Interviewer: The target is a bacterial large polyvalent protein-associated domain-containing protein, possibly just one domain of it.

Target sequence: MVLEELLKHDETFRYQLLSRMVEDCNYYLGYGNRNTRDLWANDEWEQIEIMQALYESFPPEKKPEWLTPDDILGYGERMLTPLGEI

Starting nanobody, numbered sequentially along the chain: QVQLVESGGGLVQAGGSLRLSCTASGYISNIRGMAWYRQAPGKERELVAAIFESGFTLYADSVKGRFTISRDNTKNTVSLQMDSLKPEDTAVYYCNALIRLPDSRRNEHFWGQGTQVTVSS

Designer: Every structure and binding outcome here is computed rather than measured.

Interviewer: The first variant changes the nanobody's Ala35 to Ile and Phe52 to Val. What happens?

Designer: Predicted binding is greatly reduced, so the starting design remains the reference. There, Ala35 in CDR1 rests against the target's Trp45, while Phe52 in CDR2 covers Trp45, Ile48 and Glu49. The variant cannot be placed reliably. Crowding by isoleucine or loss of the aromatic ring could be responsible.

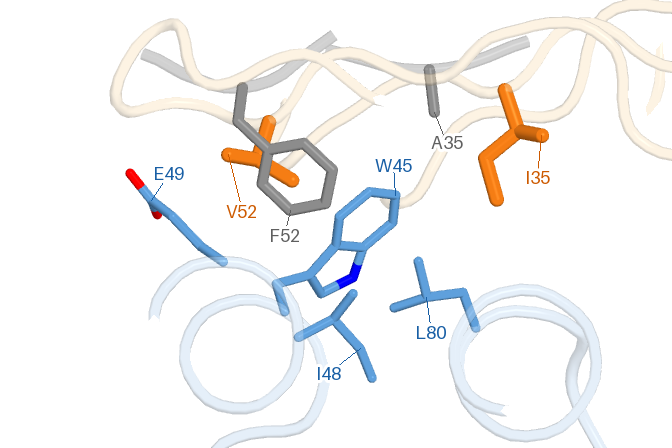
Ala35 to Ile and Phe52 to Val near target Trp45, Ile48, Glu49 and Leu80, with old side chains gray, new ones orange and target residues blue. Only one of the repeated predictions is pictured each time, with dashes for its possible hydrogen bonds; the discussion ignores those that don't recur across predictions.

Interviewer: What about Arg32 to Lys in CDR1?

Designer: Predicted binding is unchanged, and the reference stands. Arginine forms salt bridges with the target's Glu46 and Glu49, whereas lysine keeps only the one to Glu46. One bridge to this acidic patch may be enough.

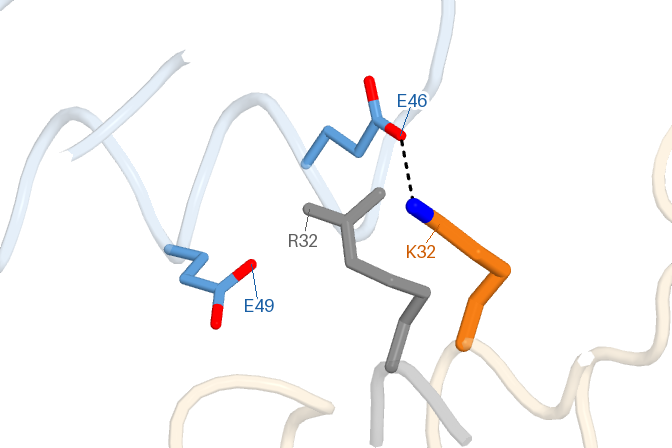
Arg32 to Lys beside target Glu46 and Glu49.

Interviewer: And Tyr59 to His with His109 to Leu?

Designer: Predicted affinity increases, making this the reference. Position 59 in CDR2 has no stable target contact either way. In CDR3, His109 lay against the target's Trp45, which leucine only grazes. The binder's Phe52 adds a contact with target Leu80, which may help, but neither mutation can be credited alone.

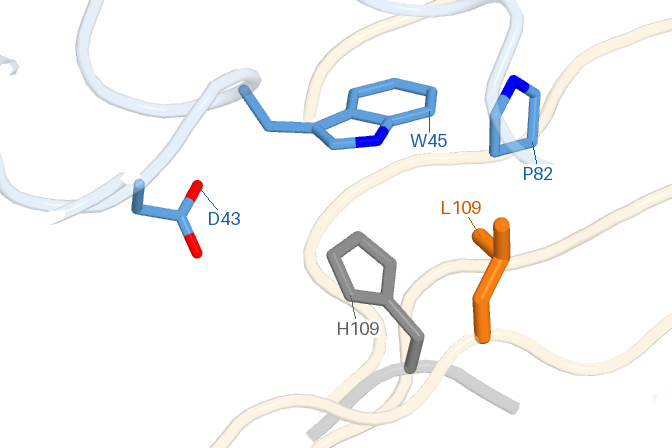
His109 to Leu with target Asp43, Trp45 and Pro82.

Interviewer: How does Ser54 to Ala with Asn107 to His fare?

Designer: It comes out far behind in the prediction and is dropped. Ser54 in CDR2 nestles against the target's Glu49, hydrogen bonding through both backbone and side chain. Alanine retains only the backbone bond. Position 107 in CDR3 has no persistent contact in either design, so the looser fit at Glu49 is the visible suspect, though histidine could contribute.

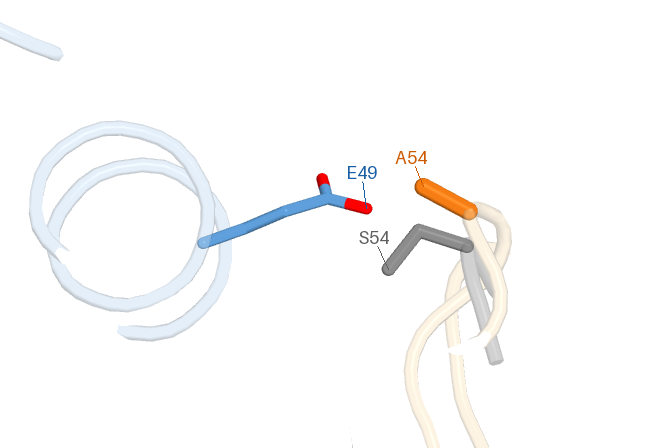
Ser54 to Ala beside target Glu49.

Interviewer: What does Gly33 to Tyr do?

Designer: It is predicted to weaken binding sharply, and the reference stays. This CDR1 glycine just brushes the target's Trp45, and with tyrosine no dependable complex emerges. There may be no room for a ring, or the loop may need glycine's flexibility.

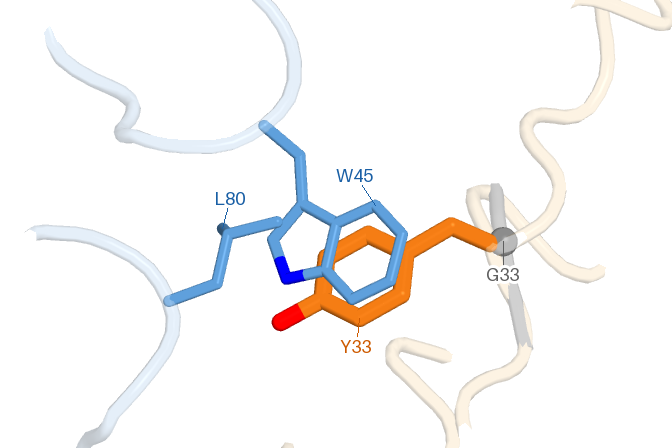
Gly33 to Tyr laid onto the earlier design's pose, near target Trp45 and Leu80.

Interviewer: And Pro102 to Asp in CDR3?

Designer: The mutation is computed to be neutral and is not kept. Neither residue holds a contact with the target, which probably explains why the added charge is tolerated.

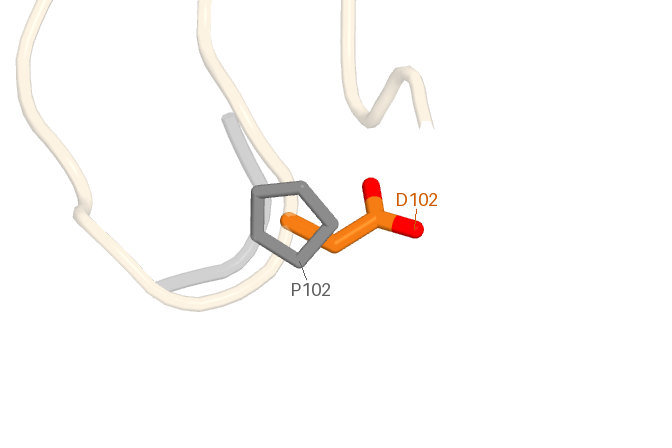
Pro102 to Asp, with the old binder laid onto the new pose and no target residue close enough to draw.

Interviewer: What about Thr57 to Val in CDR2?

Designer: Predicted affinity holds level, so threonine stays. It has no regular target contact, and the similarly shaped valine only skims the target's Leu73. Elsewhere, the binder's Arg32 gains a salt bridge to target Glu46, while its Phe52 loses touch with target Leu80.

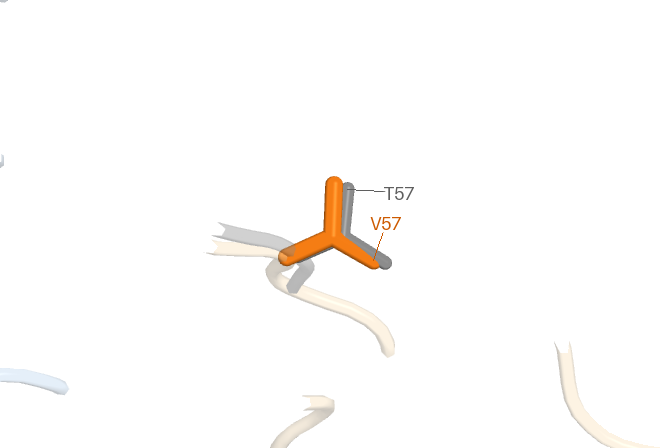
Thr57 to Val, with no target residue close enough to draw.

Interviewer: Suppose Glu53 goes to Asp and Phe56 to Leu, both in CDR2.

Designer: Predicted affinity decreases steeply, and both are discarded. Either acid at 53 makes only glancing contact with the target's Glu49. Phe56 spans target Gln52 and Leu73, but leucine here reaches only Gln52, and the binder's Ser54 no longer fits snugly against Glu49. Losing the broad ring plausibly loosens the loop, though the mutations are not separated.

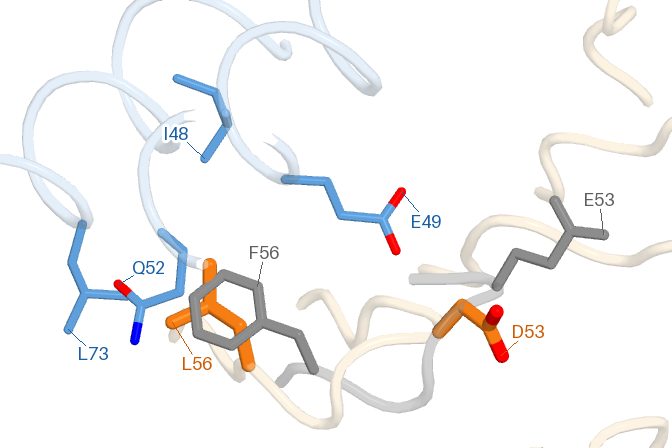
Glu53 to Asp and Phe56 to Leu near target Ile48, Glu49, Gln52 and Leu73.

Interviewer: What comes of Phe52 to Leu with Ser54 to Asn?

Designer: The pair is computed to be strongly unfavorable, leaving the reference in place. Phe52 had covered the target's Trp45, Ile48, Glu49 and Leu80, and Ser54 had gripped Glu49. Now the binding arrangement is uncertain, as it was when the ring was replaced earlier.

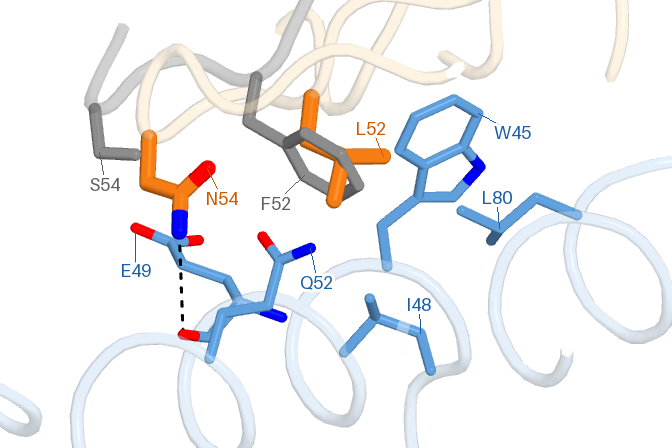
Phe52 to Leu and Ser54 to Asn near target Trp45, Ile48, Glu49, Gln52 and Leu80.

Interviewer: And Ser54 to Asn with Leu109 to Met?

Designer: Predicted binding is essentially unchanged, so neither is adopted. Asparagine gives up serine's side-chain hydrogen bond to the target's Glu49 but keeps the backbone bond and close fit. Methionine, like leucine, only brushes target Trp45. Since Asn54 is tolerated here, the previous setback probably stems from replacing Phe52.

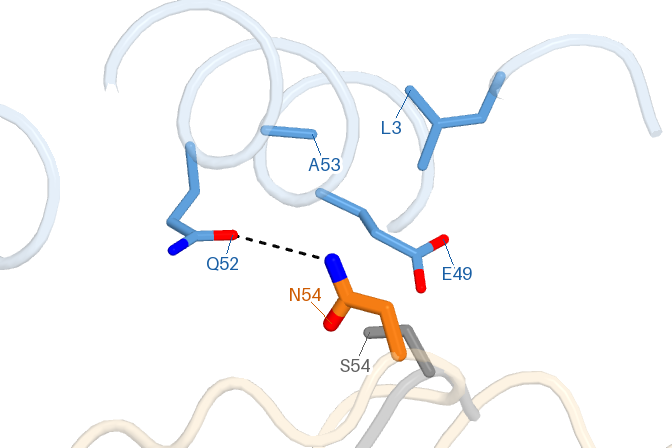
Ser54 to Asn with target Leu3, Glu49, Gln52 and Ala53.

Interviewer: What if Ser54 to Asn accompanies Ile28 to Thr?

Designer: That comes out ahead in the prediction and becomes the reference. Position 28 in CDR1 has no lasting target contact, and Asn54 meets the target's Glu49 as just described. The binder's Arg32 gains a salt bridge to target Glu46, and its Glu53 gains a backbone hydrogen bond to Glu49, despite bringing two negative charges together. Thr28 may influence the loops indirectly, but its contribution is not isolated.

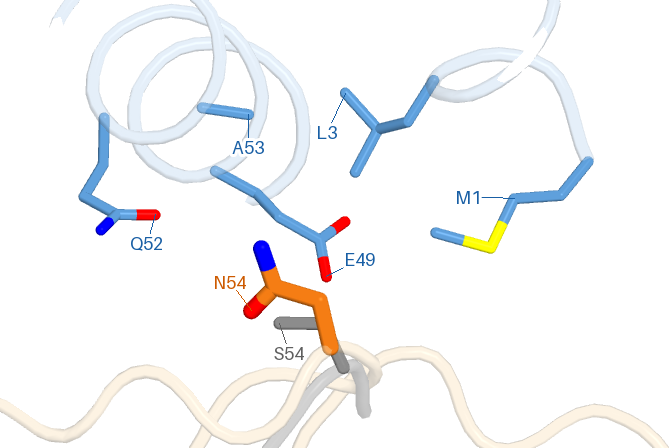
Ser54 to Asn with target Met1, Leu3, Glu49, Gln52 and Ala53.

Interviewer: How about Phe52 to Gly with Asn54 to Asp?

Designer: Predicted binding is drastically reduced, and neither is retained. The variant finds no trustworthy position on the target. Glycine removes the ring covering the target's Trp45, Ile48, Glu49 and Leu80, while aspartate puts an acid where asparagine lay against Glu49. Either could be damaging.

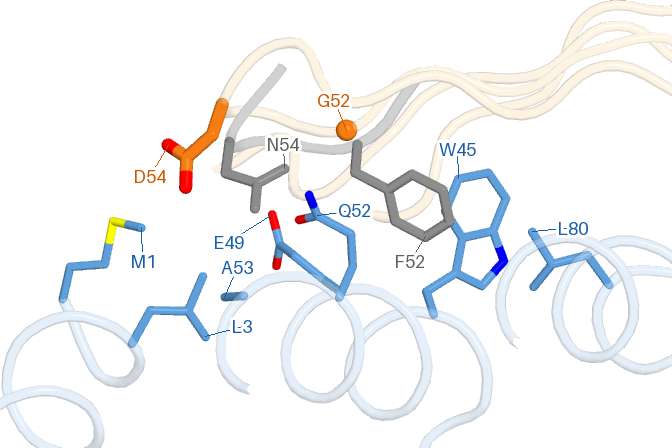
Phe52 to Gly and Asn54 to Asp laid onto the earlier design's pose, near target residues including Trp45, Glu49 and Leu80.

Interviewer: And Phe56 to Met with Leu98 to Met?

Designer: This falls far behind in the prediction, so the reference holds. Met56 keeps the target's Gln52 but trades Leu73 for Ile48 and Glu49, and the binder's Glu53 loses its backbone bond to Glu49. In CDR3, Met98 contacts target Trp45 as leucine did. The larger contact change is at 56, where a flexible chain may substitute poorly for a flat ring.

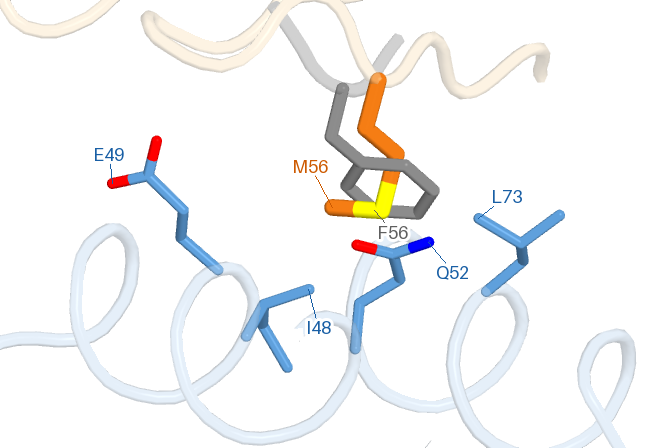
Phe56 to Met among target Ile48, Glu49, Gln52 and Leu73.

Interviewer: What about Leu98 to Ala alone?

Designer: Predicted binding is improved, and this is the new reference. Alanine still touches the target's Trp45. The binder's Asn107 now settles against target Asp43 with a backbone hydrogen bond, and its Asn54 hydrogen bonds to target Gln52. Less bulk beside the tryptophan may let the loops seat more closely.

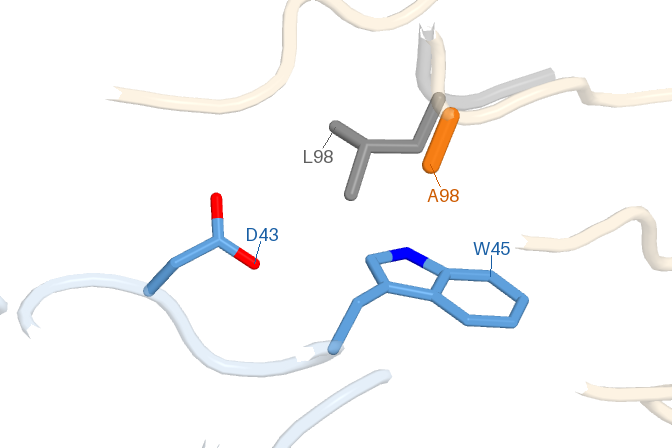
Leu98 to Ala beside target Asp43 and Trp45.

Interviewer: What does Phe56 to His do?

Designer: It is predicted to weaken binding greatly and is set aside. Histidine hydrogen bonds to the target's Gln52 and Glu56, but loses contact with Leu73, and the binder's Asn54 loses its bond to Gln52. This single mutation suggests that nonpolar coverage here is worth more than added polar bonds.

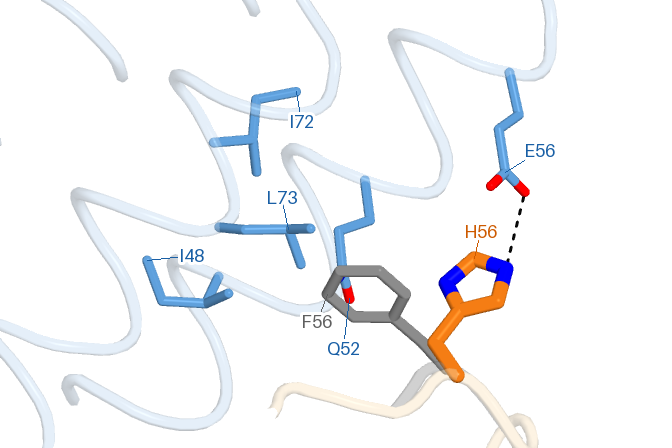
Phe56 to His among target Ile48, Gln52, Glu56, Ile72 and Leu73.

Interviewer: And Glu53 to Phe with Phe56 to Leu?

Designer: Predicted affinity decreases, and the reference is kept. Phe53 removes the like-charge pairing with the target's Glu49, but also loses the backbone bond to it. Leu56 reaches both target Gln52 and Leu73 this time, so touching them is no guarantee. The lost bond or leucine's smaller surface may account for the decline.

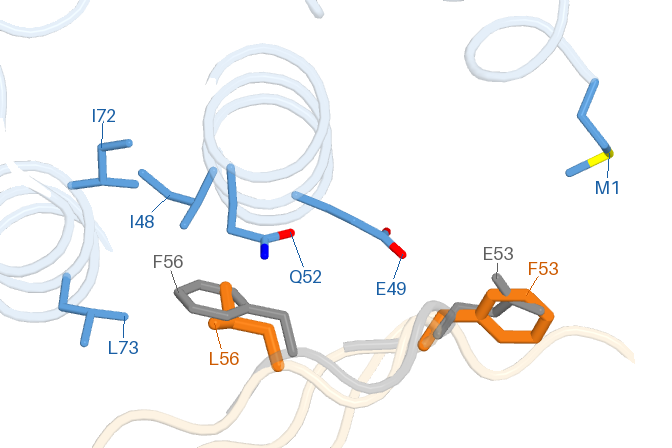
Glu53 to Phe and Phe56 to Leu near target residues including Glu49, Gln52 and Leu73.

Interviewer: How does Phe52 to Leu with Glu53 to Tyr turn out?

Designer: It is computed to be highly unfavorable and is not carried forward. Leu52 keeps the target's Trp45, Ile48 and Glu49 but misses Leu80. Tyr53 lies against target Met1, without the backbone bond to Glu49. The binder's Leu58 also loses target Leu73 and Glu77, suggesting that CDR2 sits less well overall.

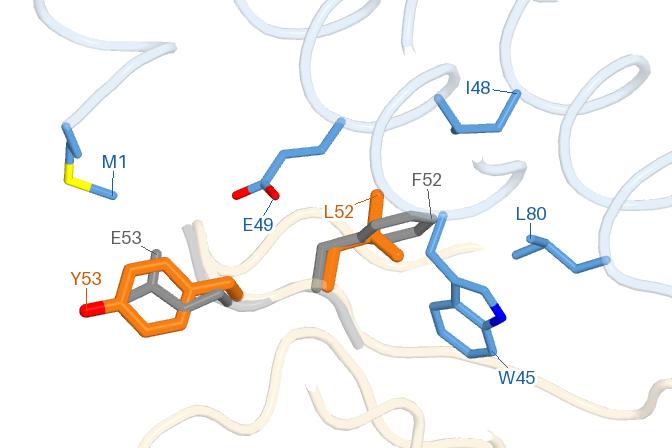
Phe52 to Leu and Glu53 to Tyr near target Met1, Trp45, Ile48, Glu49 and Leu80.

Interviewer: What about Arg32 to Ile with Asn107 to Glu?

Designer: Predicted binding drops heavily, so both are left behind. Isoleucine forfeits the salt bridges to the target's Glu46 and Glu49. Asn107 had hydrogen bonded to target Asp43 and Glu46, whereas glutamate sits near the like charges of Asp43 and Glu44. Both changes seem ill suited to this acidic surface, even though the binder's Arg100 picks up a bridge to Glu46.

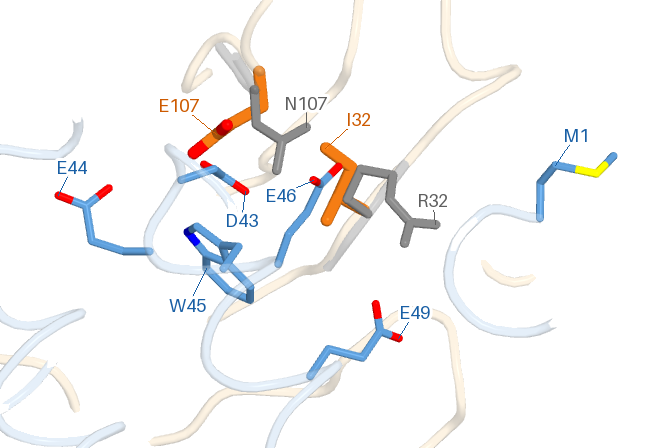
Arg32 to Ile and Asn107 to Glu near target residues including Asp43, Glu44, Glu46 and Glu49.

Interviewer: And Ala50 to Ser with Glu53 to Lys, in CDR2?

Designer: The prediction puts this far behind, and the reference remains. Serine still meets the target's Trp45, but brings a hydroxyl to a largely nonpolar spot. Lysine might seem suited to target Glu49, yet it forms no salt bridge and loses the backbone bond. The binder's Asn107 also loses hydrogen bonds to target Asp43 and Glu46. Which mutation matters more is unresolved.

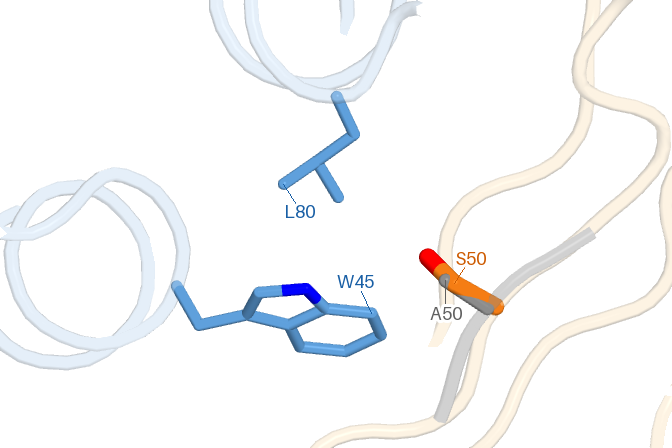
Ala50 to Ser beside target Trp45 and Leu80.

Interviewer: Which design is best overall?

Designer: The one carrying Ile28 to Thr, Ser54 to Asn, Tyr59 to His, Leu98 to Ala and His109 to Leu. Its predicted binding is greatly improved over the start, with a confidently modelled interface.

Final sequence: QVQLVESGGGLVQAGGSLRLSCTASGYTSNIRGMAWYRQAPGKERELVAAIFENGFTLHADSVKGRFTISRDNTKNTVSLQMDSLKPEDTAVYYCNAAIRLPDSRRNELFWGQGTQVTVSS

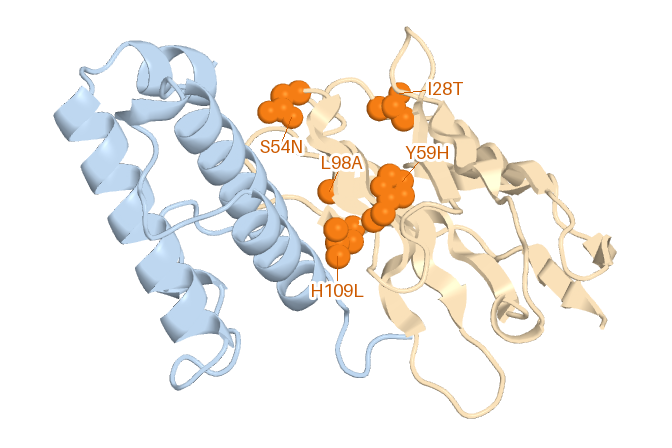
The whole final complex, with the target pale blue, the binder pale orange and side chains that differ from the start as orange spheres.

Interviewer: What does this target want from a binder?

Designer: The predictions favor small binder residues around the target's Trp45: glycine at 33 and alanine at 35, 50 and 98. They favor phenylalanine at 52, covering target Trp45, Ile48 and Leu80, and at 56, across target Gln52 and Leu73. The binder's Tyr37 and Leu58 extend that contact along the target's stretch from Leu73 to Pro82.

For the target's acidic Asp43, Glu46 and Glu49, they favor a positive charge at binder position 32, serine or asparagine at 54, asparagine at 107, and the backbone bond made by Glu53. They disfavor bulk at 33, replacing either phenylalanine, and acids at 54 or 107, although much of that evidence comes from paired mutations.